Redesigning a minibinder for a 17.2 kDa betaproteobacterial protein

The target is the 17.2 kDa protein 1 in the RecA 5' region, from Betaproteobacteria, or possibly one domain of it. The site centres on strands near its C-terminus and the tail that follows them.

Target sequence: MLQNISKKFIDQNFLLGVAESCTGGLLAKKITDESGSSSWFDCGFVTYSNESKIRMLGVNIESIEEFGAVSREVAQEMAIGVQKNSRAIFSISITGIAGPNGGSLEKPVGTVHVCFAFKENVLKDYKLELSGERSSIREQTVSFIIEELDKLTFSDQI

Starting binder, 65 residues: EIVEATLKKEDEDGYKFLKAIYKGDEYSVVLFPDGKTFIVLEPSNEFEDIVLVKKDGKYYLVFLN

Structure prediction before any mutation:
Amino acid sequence: MLQNISKKFIDQNFLLGVAESCTGGLLAKKITDESGSSSWFDCGFVTYSNESKIRMLGVNIESIEEFGAVSREVAQEMAIGVQKNSRAIFSISITGIAGPNGGSLEKPVGTVHVCFAFKENVLKDYKLELSGERSSIREQTVSFIIEELDKLTFSDQI
Amino acid sequence: EIVEATLKKEDEDGYKFLKAIYKGDEYSVVLFPDGKTFIVLEPSNEFEDIVLVKKDGKYYLVFLN
């Protein structure tokens, strides 16, 4: 699965960077499971606390206060922050509620926001509504991202 | 199936960022400075191929099955 996208990144001399919260490094682990990942993967930030999102990725405290850490807005800022603080030109961010605690009526356990960004521009926002236990929600999140990354098409035609 | 892709931004390096909406799904497209290479993130796996075409100064996404 990652073989196809890694080849495309290497051919373009692109580097991927990620920012994780609720997945705790599981995405970076999945990407680096394959040998040669250093040719296309630059870094991962595990910004588990709100303070780390602000300090490490430049997430605006106002965005967290207004929309919450688990939000489209914060996911976007995390993804942009990866690129501003790394060599990555393509970034993926994750912020969500893996449970068993932390959910609310508006954002139940299993709510996860994901953002894909390129050259500091948002390509796609995702809101996932996952079910299951904590470990399952984290695994489903990573599996979803790997599947979505495989849908990235590079083409020569215009 | 053909839809217009609207240019939203061009950065200082010559990358063009376009958006299109097809059947309620938003498609983000990045056209490279070479004027040939583009990337697109498909919201679903419905199509075998998606291509970017320029005609009369406008951009279009063409969806192929």

None of these binders has been made or assayed; all structures and outcomes are computed. At the start, the binder's fifth strand pairs with the target's backbone at T153 and S155, while neighbouring strands meet target F118, K119, N121 and L123. Each variant is built from and compared with the best design so far, the incumbent. Replacements are always in the binder, and residues numbered above 65 are always the target's.

Q: Would swapping the incumbent for the K36→M variant improve predicted binding?

A: No, it is a setback. Both side chains at this loop position rest against target I158. Methionine adds a backbone hydrogen bond with Q157, while binder K54 leaves I158. These contacts do not clearly explain the decline.

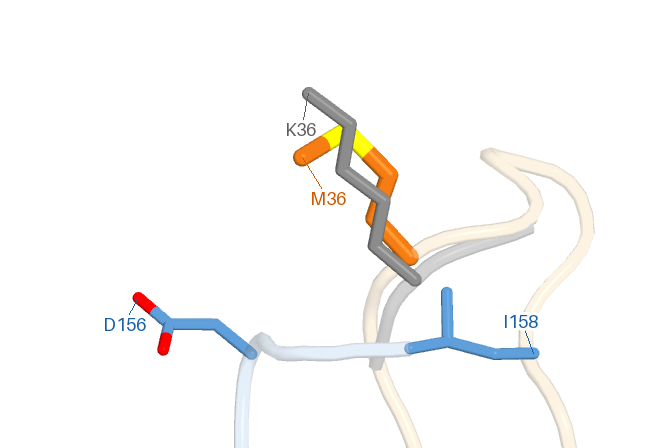
K36→M near target D156 and I158, with the old side chain gray, the new one orange and target residues blue. Here and below, any dashes link polar atoms that lie close in one sampled model; the description keeps to bonds found in a majority of the models.

Q: If the fifth strand receives I39→M, does predicted binding go down?

A: No, it goes up. Isoleucine contacts target F118 and F154; methionine keeps both and reaches L152, while binder F32 gains contact with target Q12 and F154. A longer, flexible side chain probably fills this hydrophobic patch better. M39 is carried forward.

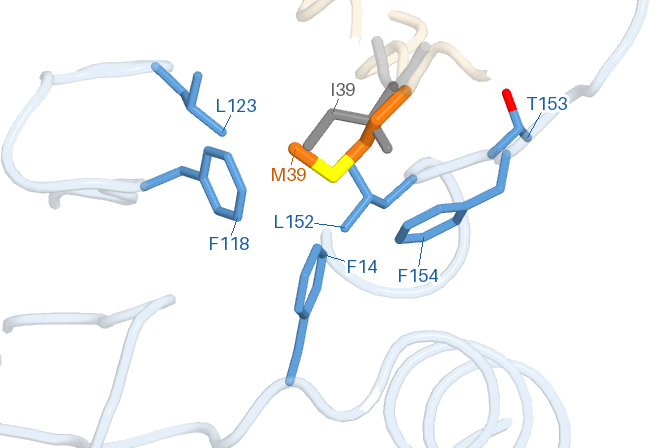
I39→M among target F14, F118, L123, L152 and F154.

Q: Were the binder to carry D11→G, how would it be expected to fare?

A: Likely on par with the incumbent, which stays. Glycine on the second strand gives up aspartate's salt bridge with target K119. That pairing seems dispensable, perhaps because exposed charges are already well served by water.

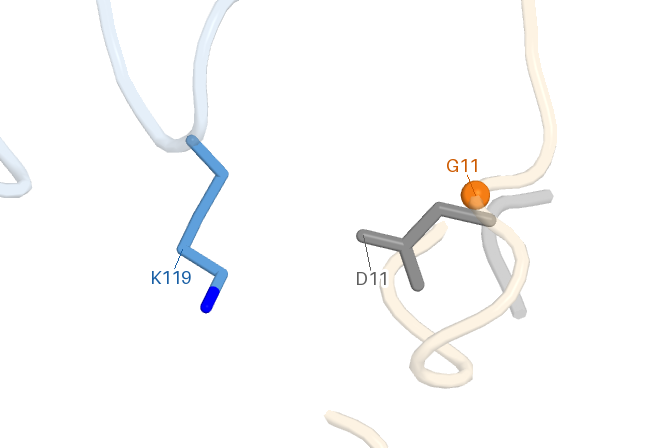
D11→G beside target K119.

Q: With K9→Y/F17→L/F38→A/M39→F, would the modelled binder hold the target more firmly?

A: No, far less firmly. In the incumbent, these strand residues touch target N121 (K9, F17), F118 (F17, M39), S155 (F38), and L152 and F154 (M39). The variant has no reliable bound structure, and no single replacement can be blamed.

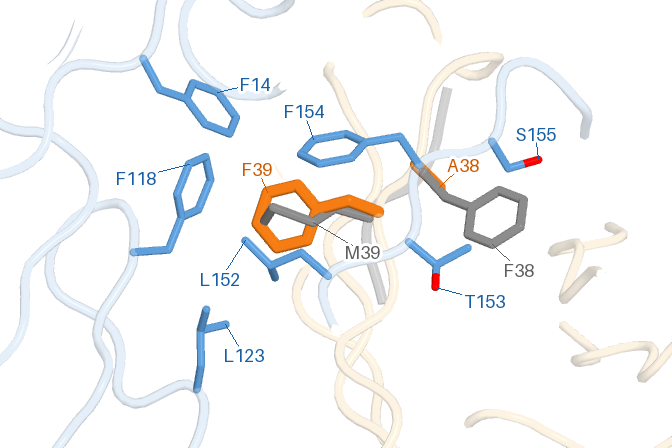
M39→F and F38→A near target F118, L152, F154 and S155.

Q: What is the predicted impact of F38→L on the bound state?

A: It is stabilised. Leucine keeps the fifth strand's backbone hydrogen bond with target S155 but leans on Q157, whereas phenylalanine leans on S155. The backbone of binder I50 also gains a hydrogen bond to S155, suggesting that the smaller side chain leaves it room. L38 is carried forward.

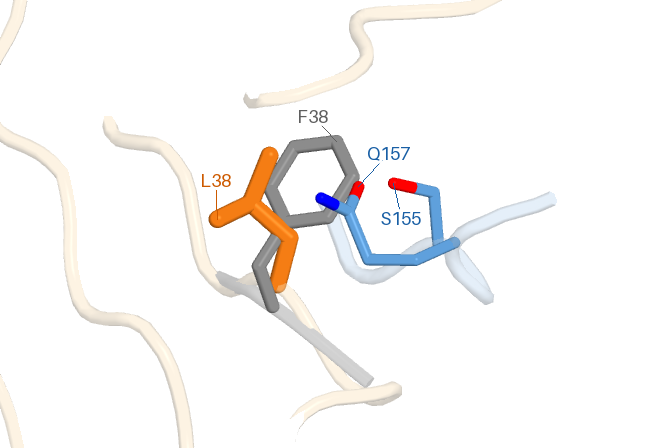
F38→L beside target S155 and Q157.

Q: Does V30→R leave the target bound more firmly in the model?

A: No, far less firmly. Valine on the fourth strand sits against target F118, and with arginine no dependable binding arrangement emerges. A long, charged side chain is probably hard to accommodate in this nonpolar spot.

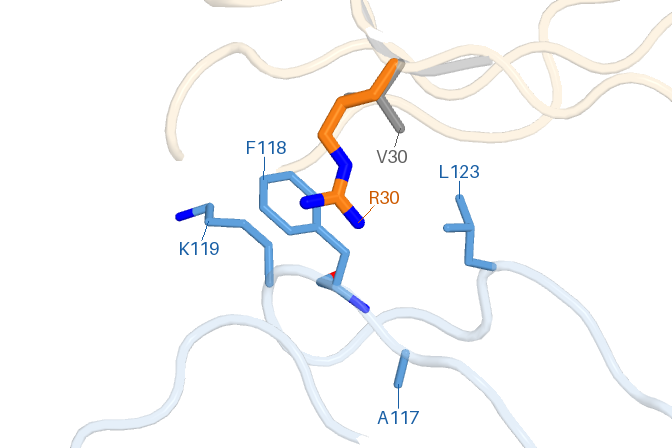
V30→R, laid onto the earlier design's pose, near target A117, F118, K119 and L123.

Q: Would moving to the L38→H variant improve predicted binding?

A: No, it is a step back. Histidine adds a hydrogen bond to the backbone of target S155 but abandons Q157. Binder I50 loses its bond to S155, and K36 its backbone pairing with Q157. The new bond apparently fails to repay those losses.

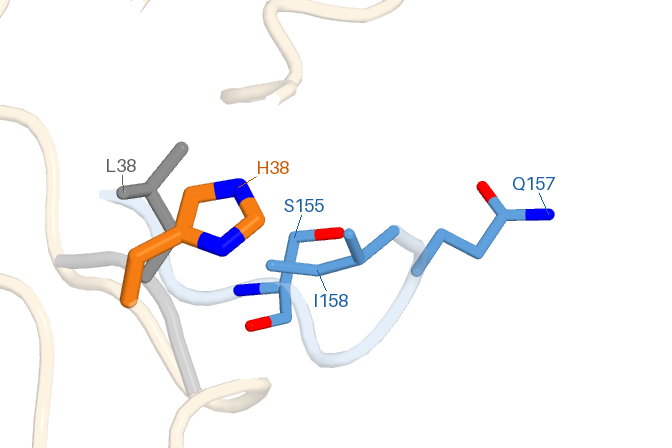
L38→H beside target S155, Q157 and I158.

Q: If E26→V/L31→H/L38→Q/L64→F is introduced, does predicted binding go down?

A: Yes, it drops. On the fourth strand, position 26 only grazes target K124 either way, and H31 loses leucine's faint contact with Q157. Loop position 64 has no steady target contact. Q38 trades packing against Q157 for extra hydrogen bonds to S155. That echoes histidine, although the cause is not isolated.

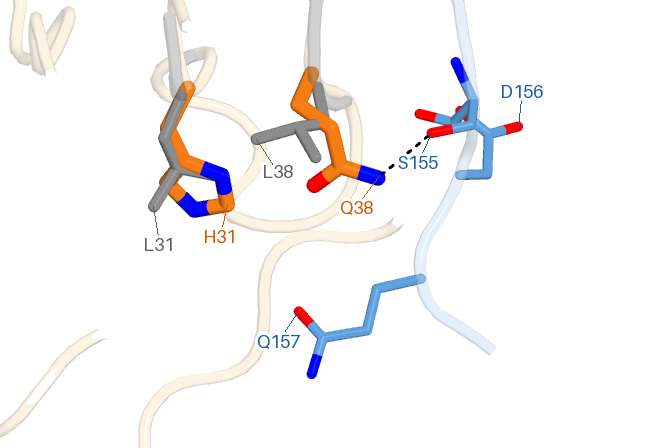
L38→Q and L31→H near target S155, D156 and Q157.

Q: How would a binder carrying K19→A be expected to compare?

A: Likely level with the incumbent, which stays. Lysine on the third strand donates a hydrogen bond to the backbone of target L123, and alanine cannot. Binder F17 now touches L123, so either the bond matters little or repacking compensates.

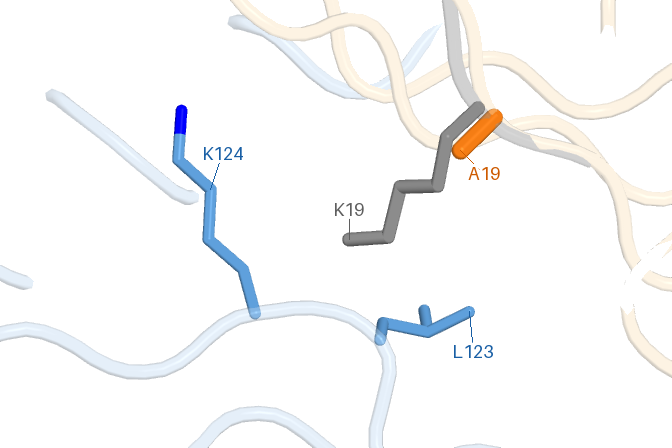
K19→A near target L123 and K124.

Q: With L41→I, would the modelled grip be firmer?

A: No, about as firm as before, so L41 remains. Leucine on the fifth strand meets target K124, K151 and L152, while isoleucine meets L123 and K124. Either hydrophobic shape seems adequate.

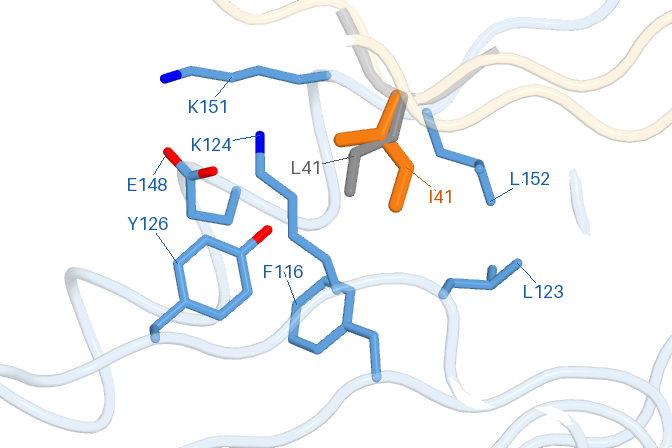
L41→I among target L123, K124, K151 and L152.

Q: How is D11→L/F17→Y/E42→L/V51→K predicted to affect the bound state?

A: It is stabilised. L11 exchanges the salt bridge with target K119 for packing against it. Y17, on the third strand, keeps contact with F118 and N121 and adds a hydrogen bond to the F118 backbone. Loop residue L42 rests on T153, where glutamate forms a hydrogen bond, and retains backbone pairing with K151. On the sixth strand, V51 only brushes Q157, whereas K51 lies against it and bonds to the D156 backbone. The credit cannot be divided, and all four are carried forward.

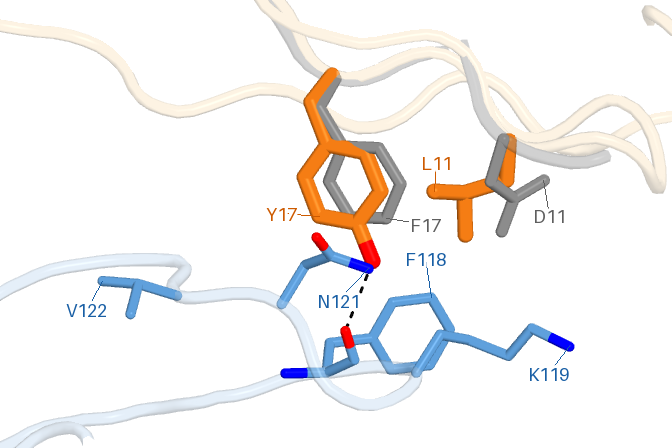
F17→Y and D11→L near target F118, K119, N121 and V122.

Q: Is K36→Q computed to leave the target bound more firmly?

A: No, just as firmly, and K36 stays. Both residues pair with target Q157 through the backbone and touch I158. The charge seems unnecessary, though the earlier methionine result hints that polarity helps.

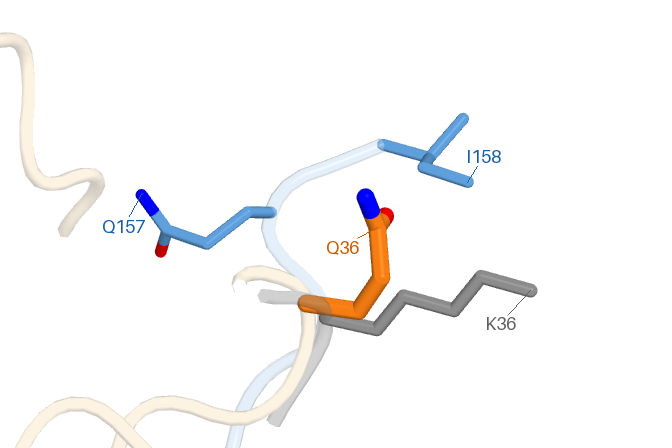
K36→Q beside target Q157 and I158.

Q: Would the L52→H variant improve on the incumbent's predicted binding?

A: No, it loses ground. Histidine keeps the sixth strand's backbone bond to target Q157 and adds side-chain bonding and packing there. However, binder L38 loses Q157 and Y17 stops packing against F118, so the local gain may disturb the wider fit.

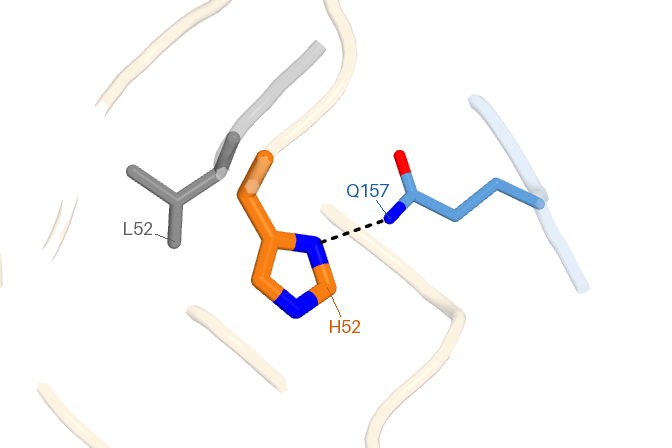
L52→H beside target Q157.

Q: If L38→F is introduced, does predicted binding go down?

A: Yes, it falls. The ring returns to target S155 in place of Q157, the backbone of binder L52 loses its bond to Q157, and F32 leaves F118. The preference for leucine holds in this newer background.

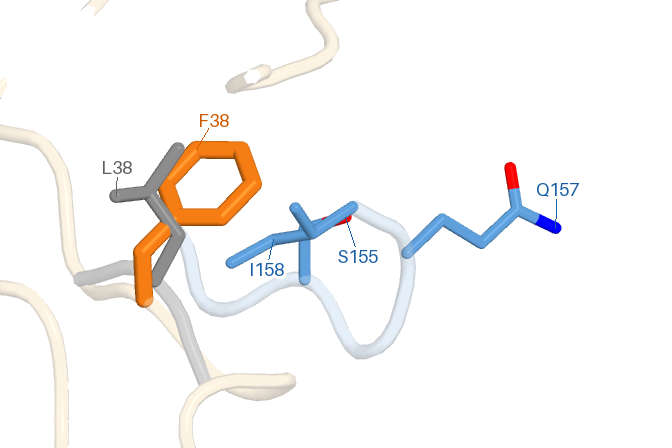
L38→F beside target S155, Q157 and I158.

Q: Were the binder to carry L11→F, how would it be expected to fare?

A: Likely far worse than the incumbent. Phenylalanine extends leucine's contact with target K119 to N121, but binder K9 loses its hydrogen bond to N121, and Y17 loses both its bond and its packing with F118. The bulky ring probably displaces these neighbours.

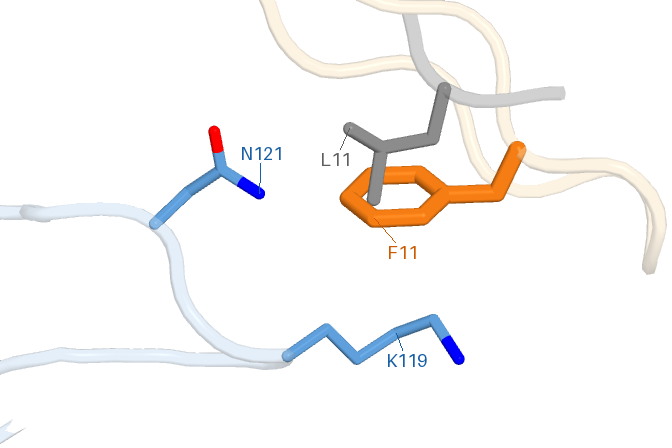
L11→F beside target K119 and N121.

Q: With L38→Y, would the modelled binder hold on more firmly?

A: No, less firmly. Tyrosine hydrogen-bonds to target S155 and touches S155 and I158, but gives up leucine's contact with Q157. As with phenylalanine, binder L52 loses Q157 and F32 loses F118, suggesting that rings fit poorly here.

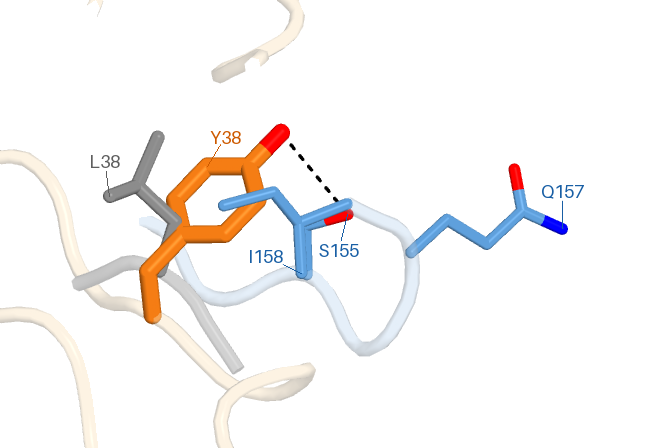
L38→Y beside target S155, Q157 and I158.

Q: What is the predicted effect of Y15→E on the bound state?

A: It is destabilised. Tyrosine on the third strand covers target F118 and K119. Glutamate forms a salt bridge with K119 but leaves F118, as does the ring of binder Y17. Covering F118 seems worth more than pairing charges.

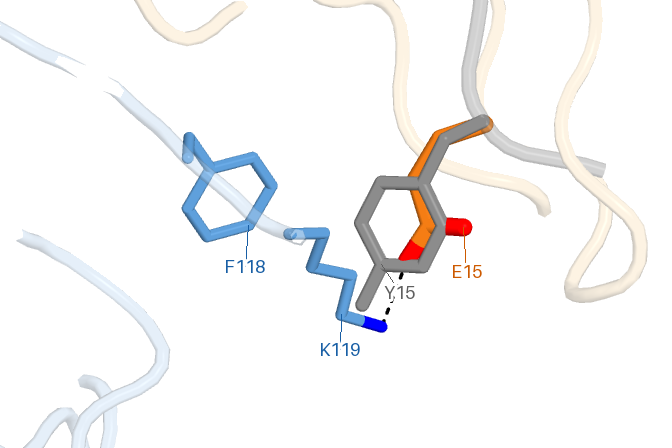
Y15→E beside target F118 and K119.

Q: Does Y15→F leave the target bound more firmly in the model?

A: No, equally firmly, so Y15 stays. Phenylalanine preserves the contacts with target F118 and K119, which suggests that the ring does the work and the hydroxyl is optional.

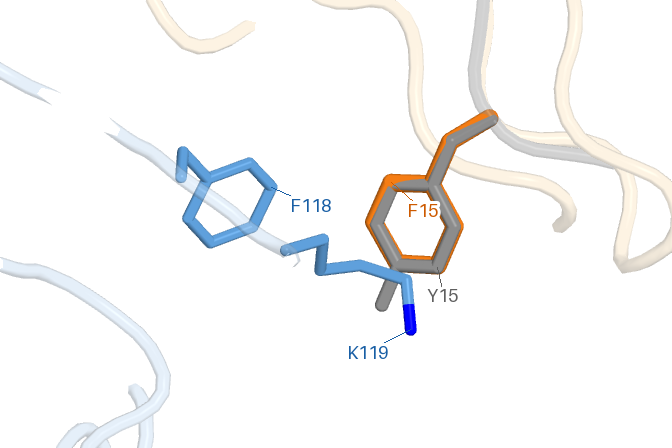
Y15→F beside target F118 and K119.

Q: Would exchanging the incumbent for the M39→Y variant improve predicted binding?

A: No, it is a large setback. Methionine now touches target F14, F118, L123, L152 and F154. Tyrosine reaches F90 but loses target F14 and L123, and binder V40 loses a hydrogen bond to T153. A rigid ring with a polar tip probably suits this hydrophobic pocket poorly.

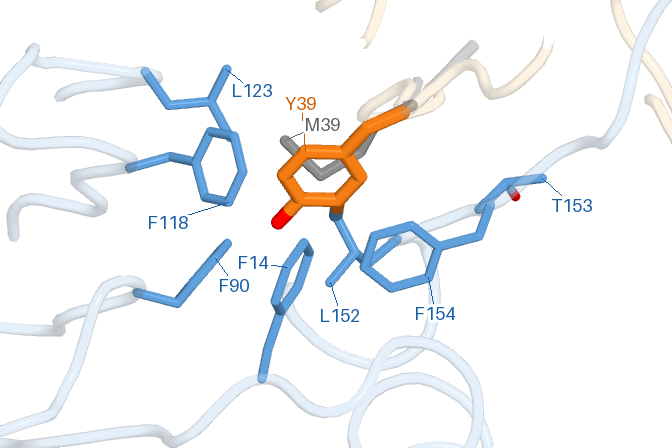
M39→Y among target F14, F90, F118, L123, L152 and F154.

The best design overall carries D11→L/F17→Y/F38→L/I39→M/E42→L/V51→K. It is predicted to bind far better than the starting binder, with a confidently modelled interface.

Final sequence: EIVEATLKKELEDGYKYLKAIYKGDEYSVVLFPDGKTLMVLLPSNEFEDIKLVKKDGKYYLVFLN

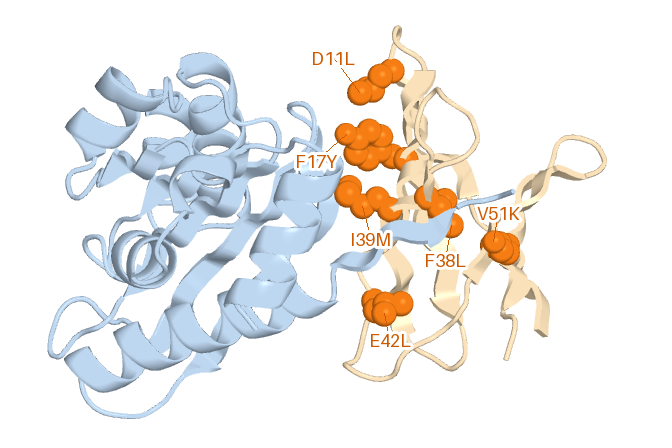
The final complex, with the target pale blue, the binder pale orange and side chains that differ from the start as orange spheres.

The predictions favor a binder that pairs its backbone with target K151, T153, S155 and Q157, through positions 42, 40, 38 and 36, and covers the hydrophobic patch around target F118. That patch is best served by flexible methionine at 39, small nonpolar valine at 30 and an aromatic ring at 15, with F32 alongside. Leucine is preferred at 38, and leucine or isoleucine suits 41. L11, Y17, L42 and K51 are favored as a group, while the lysines at 19 and 36 can yield to alanine and glutamine, respectively.

The predictions argue against rings at 38, phenylalanine at 11, tyrosine at 39, arginine at 30, glutamate at 15, methionine at 36 and histidine at 52. On this target, an extra hydrogen bond or salt bridge is not expected to help when it costs the surrounding packing.